Minibinder edits against a Lachnospiraceae acyl-[acyl-carrier-protein] thioesterase

The binder covered a stretch of strands and adjoining loops on this thioesterase, where hydrophobic side chains lay among several lysines and arginines. The starting design was a helical minibinder of 73 residues.

Target sequence: MKYSFSGRIRYSEIDEYGRLTLYSLINYFQDCSNFHAEDVNVGLKWMEEHRLAWILAAWQIHIDAYPAMGAPVETSTWAYGFRSCMGYRNYSMETPGGGMVARANSEWVLMDMDKGGPARVPEELADAYGLEPGLKLKDDFGSRKIRLPEGGKELPSFQIQEYQLDTNHHVNNGQYVRMALSCLPRSFRTRRLRAEYKMQAHLGDWMFPKLSECDGGYLVTLNDKNSNPYFIGELRE

Starting binder: MDYKKQKNFSINQILFVFEGKEILEEGGGNPKVEKILEELEEAVLEGDKDKFNKIYEEYKDELEKLQDEIDER

Predicted structure:
């Protein structure tokens, strides 16, 4: 089933130019899917009782506009596929009158927290979401896999802070994008994001960023001390 | 002890299995490699990291070639 919620762009969600940030857009999408899960009774409590967790593997996000503070928006989400331990979900944000703000694809792995590995999606969980394969977005989001460049410019390292954590004690998925954006020129305005989530970071972990230019944008990796990526972000105009 | 979560599969290990299956389905199949991926998927779903690693090492040449194909997409 398709889930939607209405809201207004808040002051806390805008940048110095008065426009919604990409970080905040991702938070709207994540809130939308969390509200959906809660409303169909497979939210945080249900997941904890079953010892399951969804782990984000990838985002692909196309942004047509960055709304101003106070703008009314409707955020929507739906699951369009489950395959073994994998879940596939789309998102959209629109203004009244049908103005498209953004469309997104996401890929998720269901994890069994007791076994320490993936779990097959239970029929009960899939049934609760009400799969919408006919609503799968037709956008060309590209492949999930982002090829790592050789080299790149090393940027100053920084340490994960407490404010960046979510309820499972891992770095919030949107925070990786926020950290990657801080590596880019201030004037850069992302219209296409591809993100891969490779490893989970925890409080006190160090990030070693690398920045590469690509056609029409940038590739940012956030790495551990051994150059293994936590996160790979491709950001294009 | 908690620093090394040896029971957890990495996202890359999980996604390798499913991306590999997609490539073989698109490429007309390869029965030997398809069977290897089924055994890896079984290990993943059982949470048996030792079994996964043993299979991967036994068929390392085939699986590294498959990883190269995944990386070229």
């Amino acid at each position: 089933m398709k889930y939607s919620f209405s809201g207004r762009i808040r002051y806390s969600e805008i940048d110095e130019y008065g426009r919604l940030t990409l970080y905040s857009l991702i938070n709207y999408f994540q809130d939308c899917s969390n509200f959906h899960a809660e409303d169909v009774n497979v939210g945080l409590k249900w997941m904890e009782e079953h010892r399951l967790a969804w782990i984000l593997a990838a985002w692909q996000i196309h942004i047509d506009a960055y709304p101003a503070m106070g703008a009314p928006v409707e955020t929507s989400t739906w699951a369009y596929g489950f395959r073994s331990c994998m879940g596939y979900r789309n998102y959209s944000m629109e203004t009244p009158g049908g103005g498209m703000v953004a469309r997104a694809n996401s890929e998720w792995v269901l994890m069994d927290m007791d076994k320490g590995g993936p779990a097959r999606v239970p029929e009960e969980l899939a049934d609760a979401y009400g799969l919408e394969p006919g609503l799968k977005l037709k956008d060309d989001f590209g492949s999930r896999k982002i090829r790592l460049p050789e080299g790149g410019k090393e940027l100053p390292s920084f340490q994960i802070q407490e404010y960046q954590l979510d309820t499972n004690h891992h770095v919030n998925n949107g925070q990786y994008v926020r950290m990657a954006l801080s590596c880019l020129p201030r004037s850069f305005r992302t219209r296409r994001l591809r993100a891969e989530y490779k490893m989970q970071a925890h409080l006190g972990d160090w990030m070693f960023p690398k920045l590469s230019e690509c056609d029409g944008g940038y590739l940012v990796t956030l790495n551990d001390k051994n150059s293994n990526p936590y996160f790979i972000g491709e950001l294009r105009e | 002890m908690d620093y090394k979560k040896q029971k957890n599969f990495s996202i890359n290990q999980i996604l390798f299995v499913f991306e590999g299956k997609e490539i073989l389905e698109e490429g007309g199949g390869n029965p030997k490699v398809e069977k290897i991926l089924e055994e890896l998927e079984e290990a993943v779903l059982e949470g048996d990291k030792d079994k996964f690693n043993k299979i991967y090492e036994e068929y390392k040449d085939e699986l590294e070639k498959l990883q190269d194909e995944i990386d070229e997409r």

All structures were predicted, and the effect of each edit was judged from those models, with nothing measured. Each mutant was made from, and compared with, the best design so far, called the parent.

Mutant 1. K7D/F18M was predicted to be neutral. In helix 1, K7 had only grazed target K115 and G116, whereas D7 hydrogen-bonded to target H202. In helix 2, M18 kept the phenylalanine's packing on target S84 and C85 but lost M86. Binder N8 gained a hydrogen bond to the target's K115 backbone, and binder I14 reached target M111. These changes brought no net gain, and the starting design remained the parent.

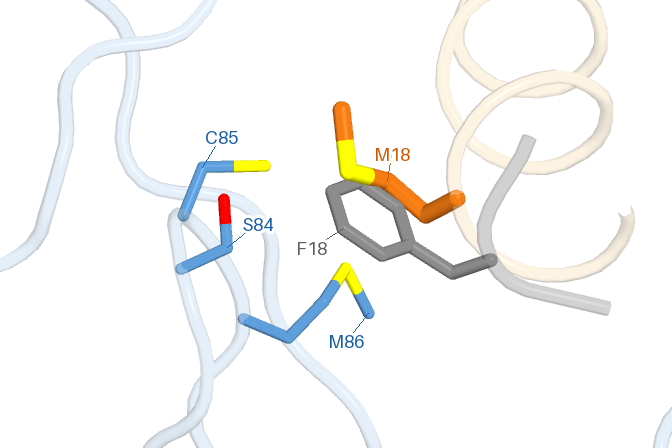
F18M beside target S84, C85 and M86, with the old side chain in gray, the new one in orange and target residues in blue. These views use one predicted model apiece and draw its polar contacts as dashes; the discussion ignores those that don't recur across predictions.

Mutant 2. I11Y left the modelled interaction about the same and was not kept. I11, in helix 2, had lain in light contact with target I55, A57, V109, Y197 and K198. The mutant could not be placed reliably, so how the larger ring fitted this mostly hydrophobic patch remained unclear.

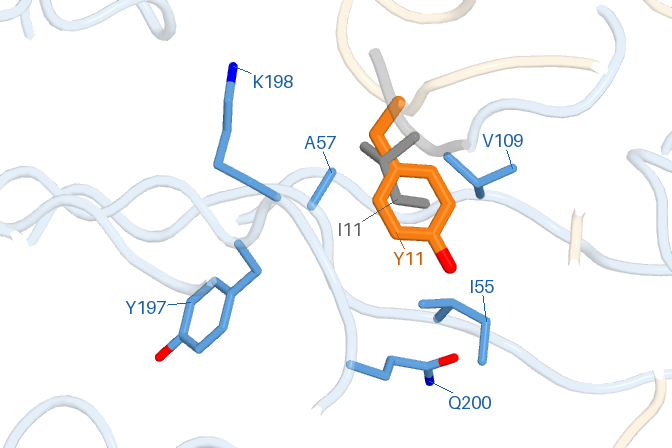
I11Y with target I55, A57, V109, Y197, K198 and Q200.

Mutant 3. E19Y was predicted to be deleterious. The helix 2 glutamate had formed a salt bridge with target R144, which an uncharged tyrosine cannot replace. That loss was a plausible cause, although the mutant's pose was too uncertain to confirm it.

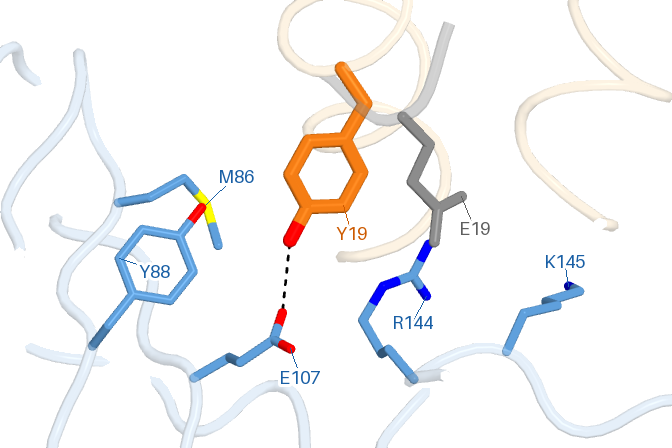
E19Y with target M86, Y88, E107, R144 and K145.

Mutant 4. With E19V/E25L, the modelled interaction got weaker. Two helix 2 carboxylates, which had paired with target R144 and R83 respectively, became hydrophobic side chains. The result fitted a need for acidic partners near these arginines, but no dependable pose emerged and the two effects could not be separated.

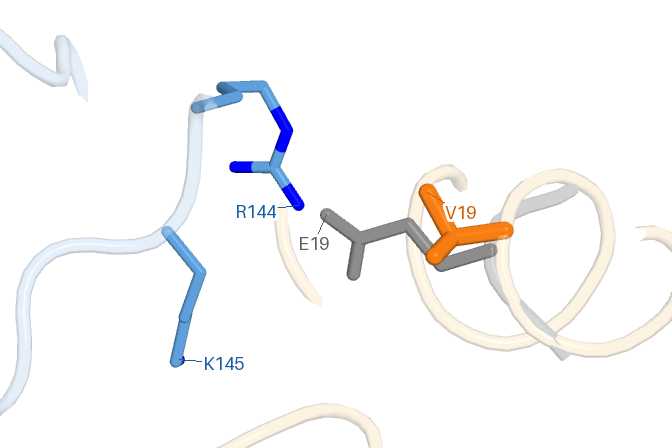
E19V near target R144 and K145, with the mutant laid onto the parent's pose.

Mutant 5. E22L was also predicted to be deleterious. E22, in helix 2, had only brushed target R83, and the mutant's placement was uncertain. The contacts explained little, though leucine may have been a poor neighbour for the charged arginine.

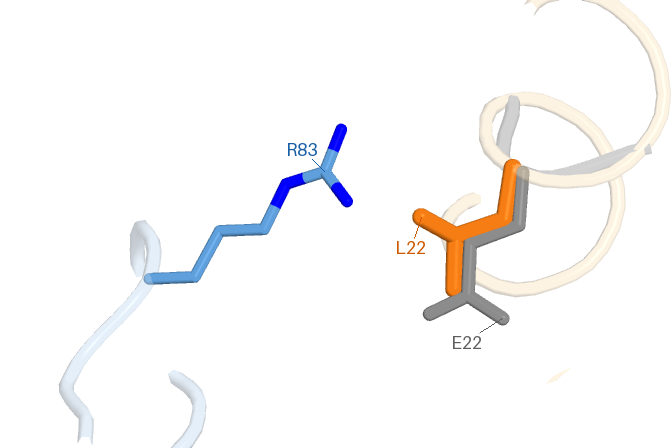
E22L near target R83, with the mutant superimposed on the parent's pose.

Mutant 6. E72Q made no appreciable difference to predicted binding. E72, near the end of helix 4, had no persistent contact with the target, so removing its charge broke no evident pairing. The mutant's pose was unresolved.

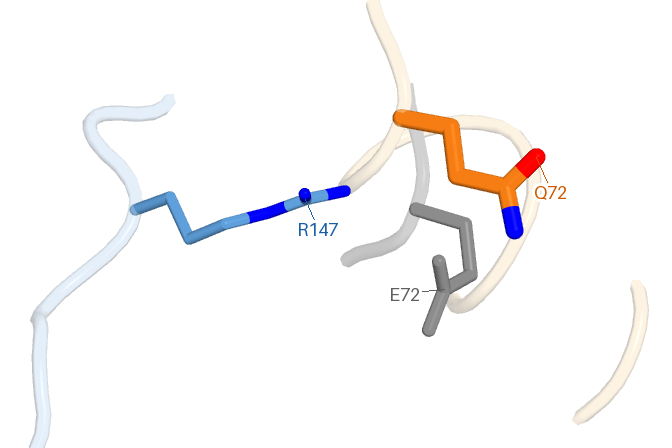
E72Q with target R147.

Mutant 7. The charge reversal K7E was predicted to be neutral. No trustworthy pose was obtained, but the original lysine's marginal contact with target K115 and G116 suggested that little depended on its charge.

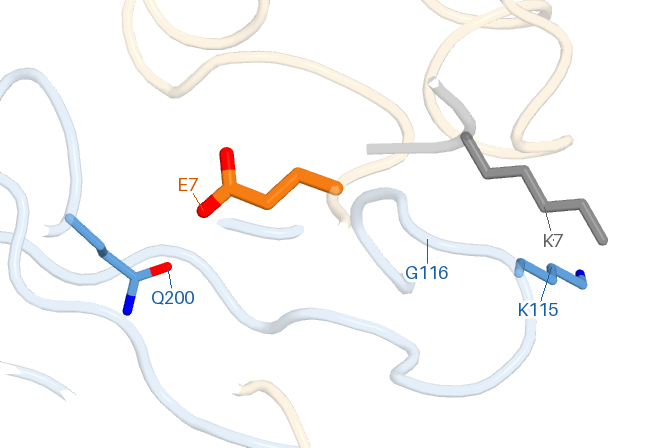
K7E near target K115, G116 and Q200, with the mutant laid onto the parent's pose.

Mutant 8. E72K left the modelled interaction essentially unchanged, again without a reliable pose. Acidic, neutral and basic side chains had now fared alike here, as expected for a position with no regular partner on the target.

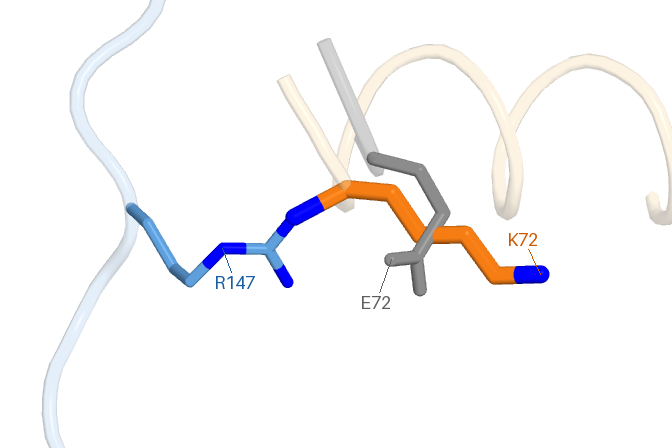
E72K with target R147.

Mutant 9. N8D was predicted to be neutral. N8, in the loop before helix 2, had packed on target G116, while the aspartate only skimmed G116 and K115. It formed no salt bridge with that lysine, and the looser contact carried no apparent cost.

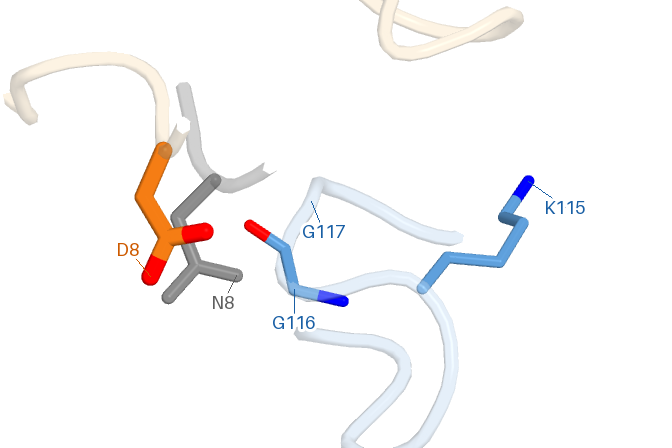
N8D with target K115, G116 and G117.

Mutant 10. D71Q had little effect on predicted binding. It removed a salt bridge from helix 4 to target K145, leaving a glutamine in faint contact with target R147. This ion pair therefore seemed dispensable, and the starting design was still the parent.

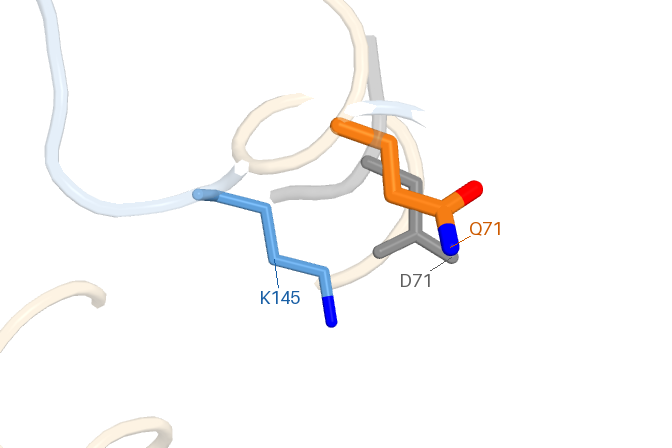
D71Q with target K145.

Mutant 11. With V44M, the modelled interaction got much stronger, and this mutant became the parent. Both the valine and the methionine, in helix 3, packed on target P118, but the binder's pose shifted. Binder F9 now packed on target G117, binder I14 reached target M111, and binder E41 formed a salt bridge with target R120. The longer, flexible side chain probably let the binder settle more favorably around the proline, spreading the benefit beyond the edited position.

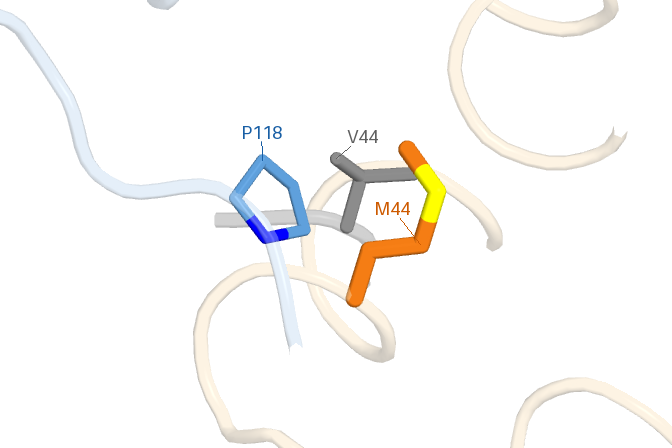
V44M against target P118.

Mutant 12. N8H/K65E was predicted to be neutral and was not retained. Histidine packed on target G116 as asparagine had, and position 65 in helix 4 had no lasting target contact with either charge. Neither edit added an interaction.

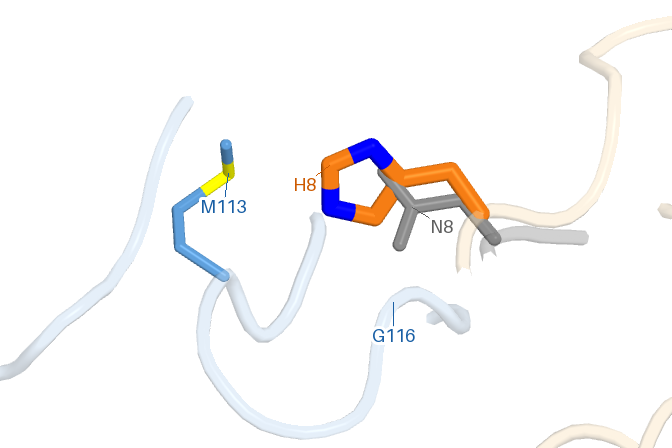
N8H with target M113 and G116.

Mutant 13. K7F/I11A weakened the modelled interaction. Where K7 had grazed target G116, F7 packed widely on target I55, M111, M113, G116, H170 and Q200, and binder N8 gained hydrogen bonds to the target backbone. However, I11 had packed on target I55 and A57 in this parent, and alanine reached only A57. Losing hydrophobic bulk there may have outweighed the additions, though neither edit was tested alone.

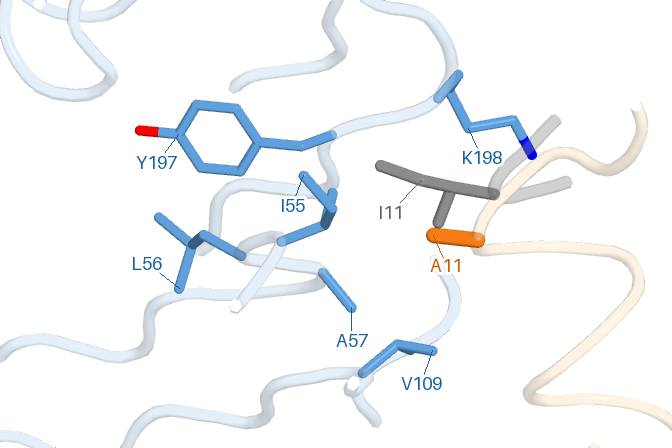
I11A with target I55, L56, A57, V109, Y197 and K198.

Mutant 14. I11Y/E41D was predicted to be deleterious. Y11 traded the isoleucine's contact with target A57 for packing on M111, Y197, K198 and Q200, kept I55, and made hydrogen bonds to K198 and Q200. In helix 3, the shorter D41 lost the glutamate's hydrogen bond to target S84 and salt bridge with R120. The pose shifted, and although binder Y3 and N12 gained contacts, binder N8 and F9 lost their hold on target G116 and G117. I11Y alone had been neutral, but on an earlier parent, so either edit could have been responsible.

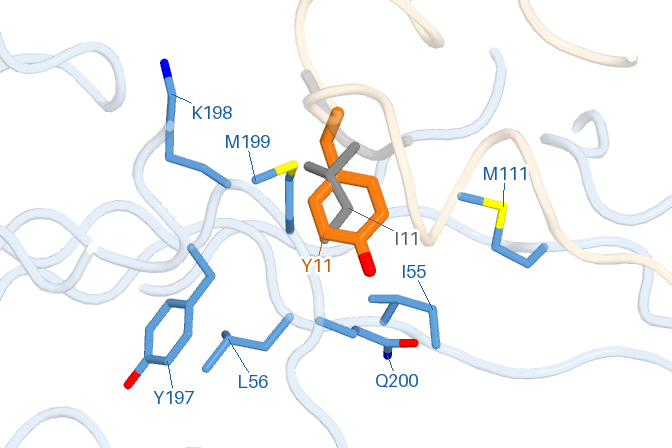
I11Y with target I55, M111, Y197, K198 and Q200.

Mutant 15. N12D/L45F was predicted to be beneficial, and both edits were carried forward. In helix 2, D12 turned the asparagine's side-chain hydrogen bond to target K198 into a salt bridge, keeping the packing and backbone bond. In helix 3, F45 extended the leucine's packing on target P118 and R120 to C85 and A119. Charge pairing and broader ring contact were both plausible contributors, and the gain came despite the loss of binder E41's salt bridge with R120.

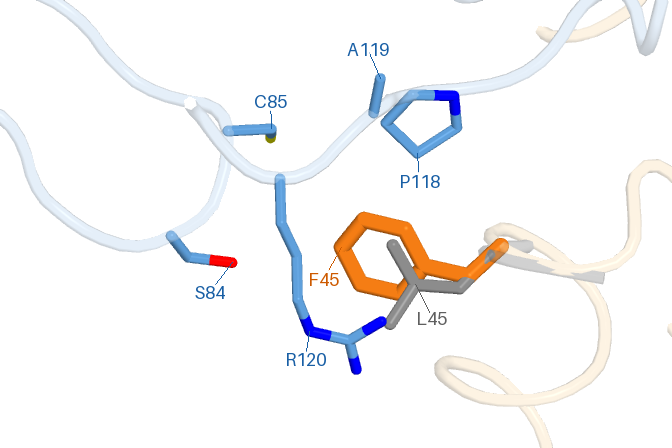
L45F with target S84, C85, P118, A119 and R120.

Mutant 16. I70V was predicted to be neutral and was set aside. Shortening this helix 4 side chain reduced its packing on target K145 to a glancing touch. As with D71Q, contact with that lysine appeared to matter little.

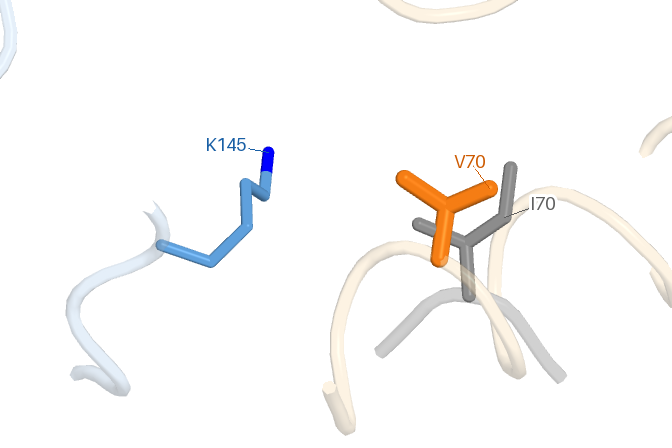
I70V with target K145.

Mutant 17. F18V strengthened the modelled interaction and gave the next parent. The phenylalanine had packed on target S84 and C85, whereas valine packed on M86. Binder I11 gained target V109 and binder E22 packed on target R83, although binder D12 lost its backbone bond to target K198 and binder E19 came near the like-charged target E107. A compact side chain may have let helix 2 seat better, which the longer methionine of mutant 1 might not have allowed.

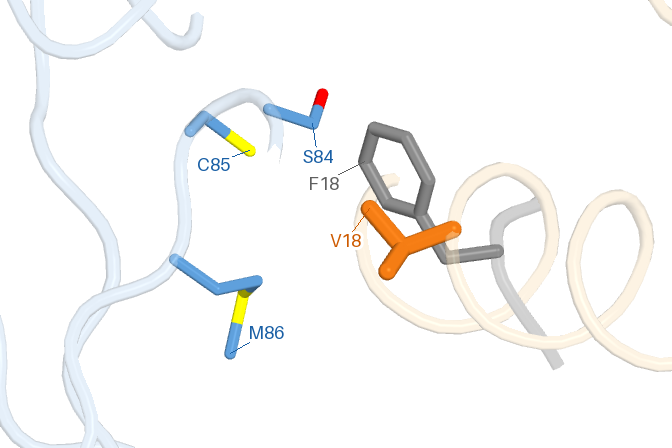
F18V with target S84, C85 and M86.

Mutant 18. E22Q was predicted to be neutral, so the parent stood. E22 had by now both packed on target R83 and formed a salt bridge with it, while glutamine scarcely reached it. Together with E22L on the earlier parent, this suggested that polarity mattered more here than charge.

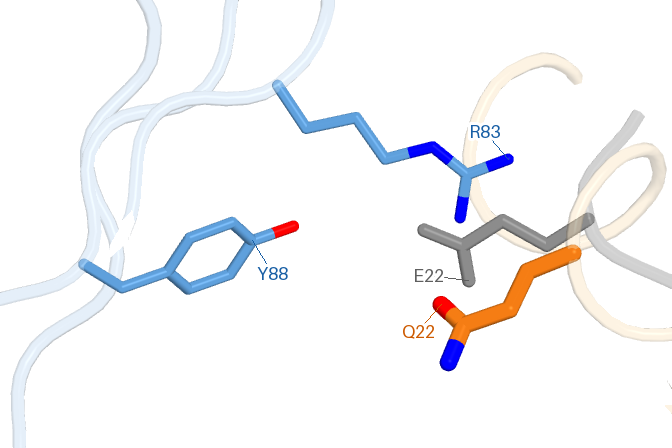
E22Q with target R83 and Y88.

The best design was mutant 17, carrying N12D/F18V/V44M/L45F. Its predicted binding was far stronger than that of the starting design, and its interface was modelled with confidence.

Final binder: MDYKKQKNFSIDQILFVVEGKEILEEGGGNPKVEKILEELEEAMFEGDKDKFNKIYEEYKDELEKLQDEIDER

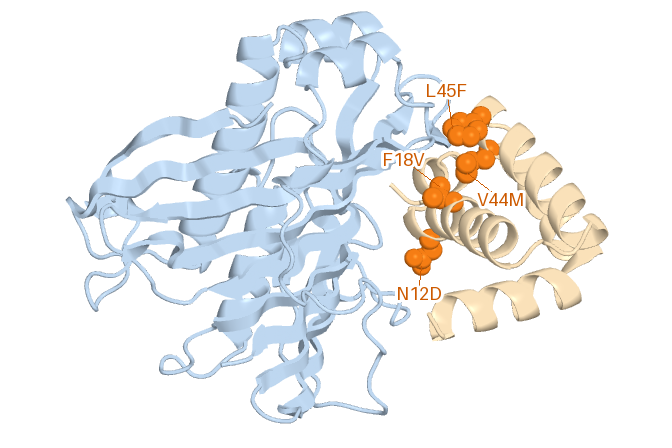
The final complex, with the target in pale blue, the binder in pale orange and side chains differing from the start as orange spheres.

Overall, the predictions favored hydrophobic packing around target P118, supplied by binder F9, I14, M44 and F45. Methionine at 44 gave the largest modelled gain, while phenylalanine at 45 was beneficial in combination with D12. Along helix 2, the preferred design placed I11 on target I55, A57 and V109, with L15 and a small V18 on target M86.

Around this core, the models favored acidic residues facing basic ones: binder D12 with target K198, E19 with R144, and E41 with R120, a pairing present again in the final model. A polar residue at binder position 22 suited target R83. Binder positions 8, 65, 70, 71 and 72 tolerated the substitutions tried, as did position 7 for acidic residues. The predictions argued against hydrophobic replacements at 19 and 22 and, less firmly because the edits came in pairs, against shortening I11 or E41. Extra contacts from large rings at 7 or 11 were no guarantee of stronger predicted binding.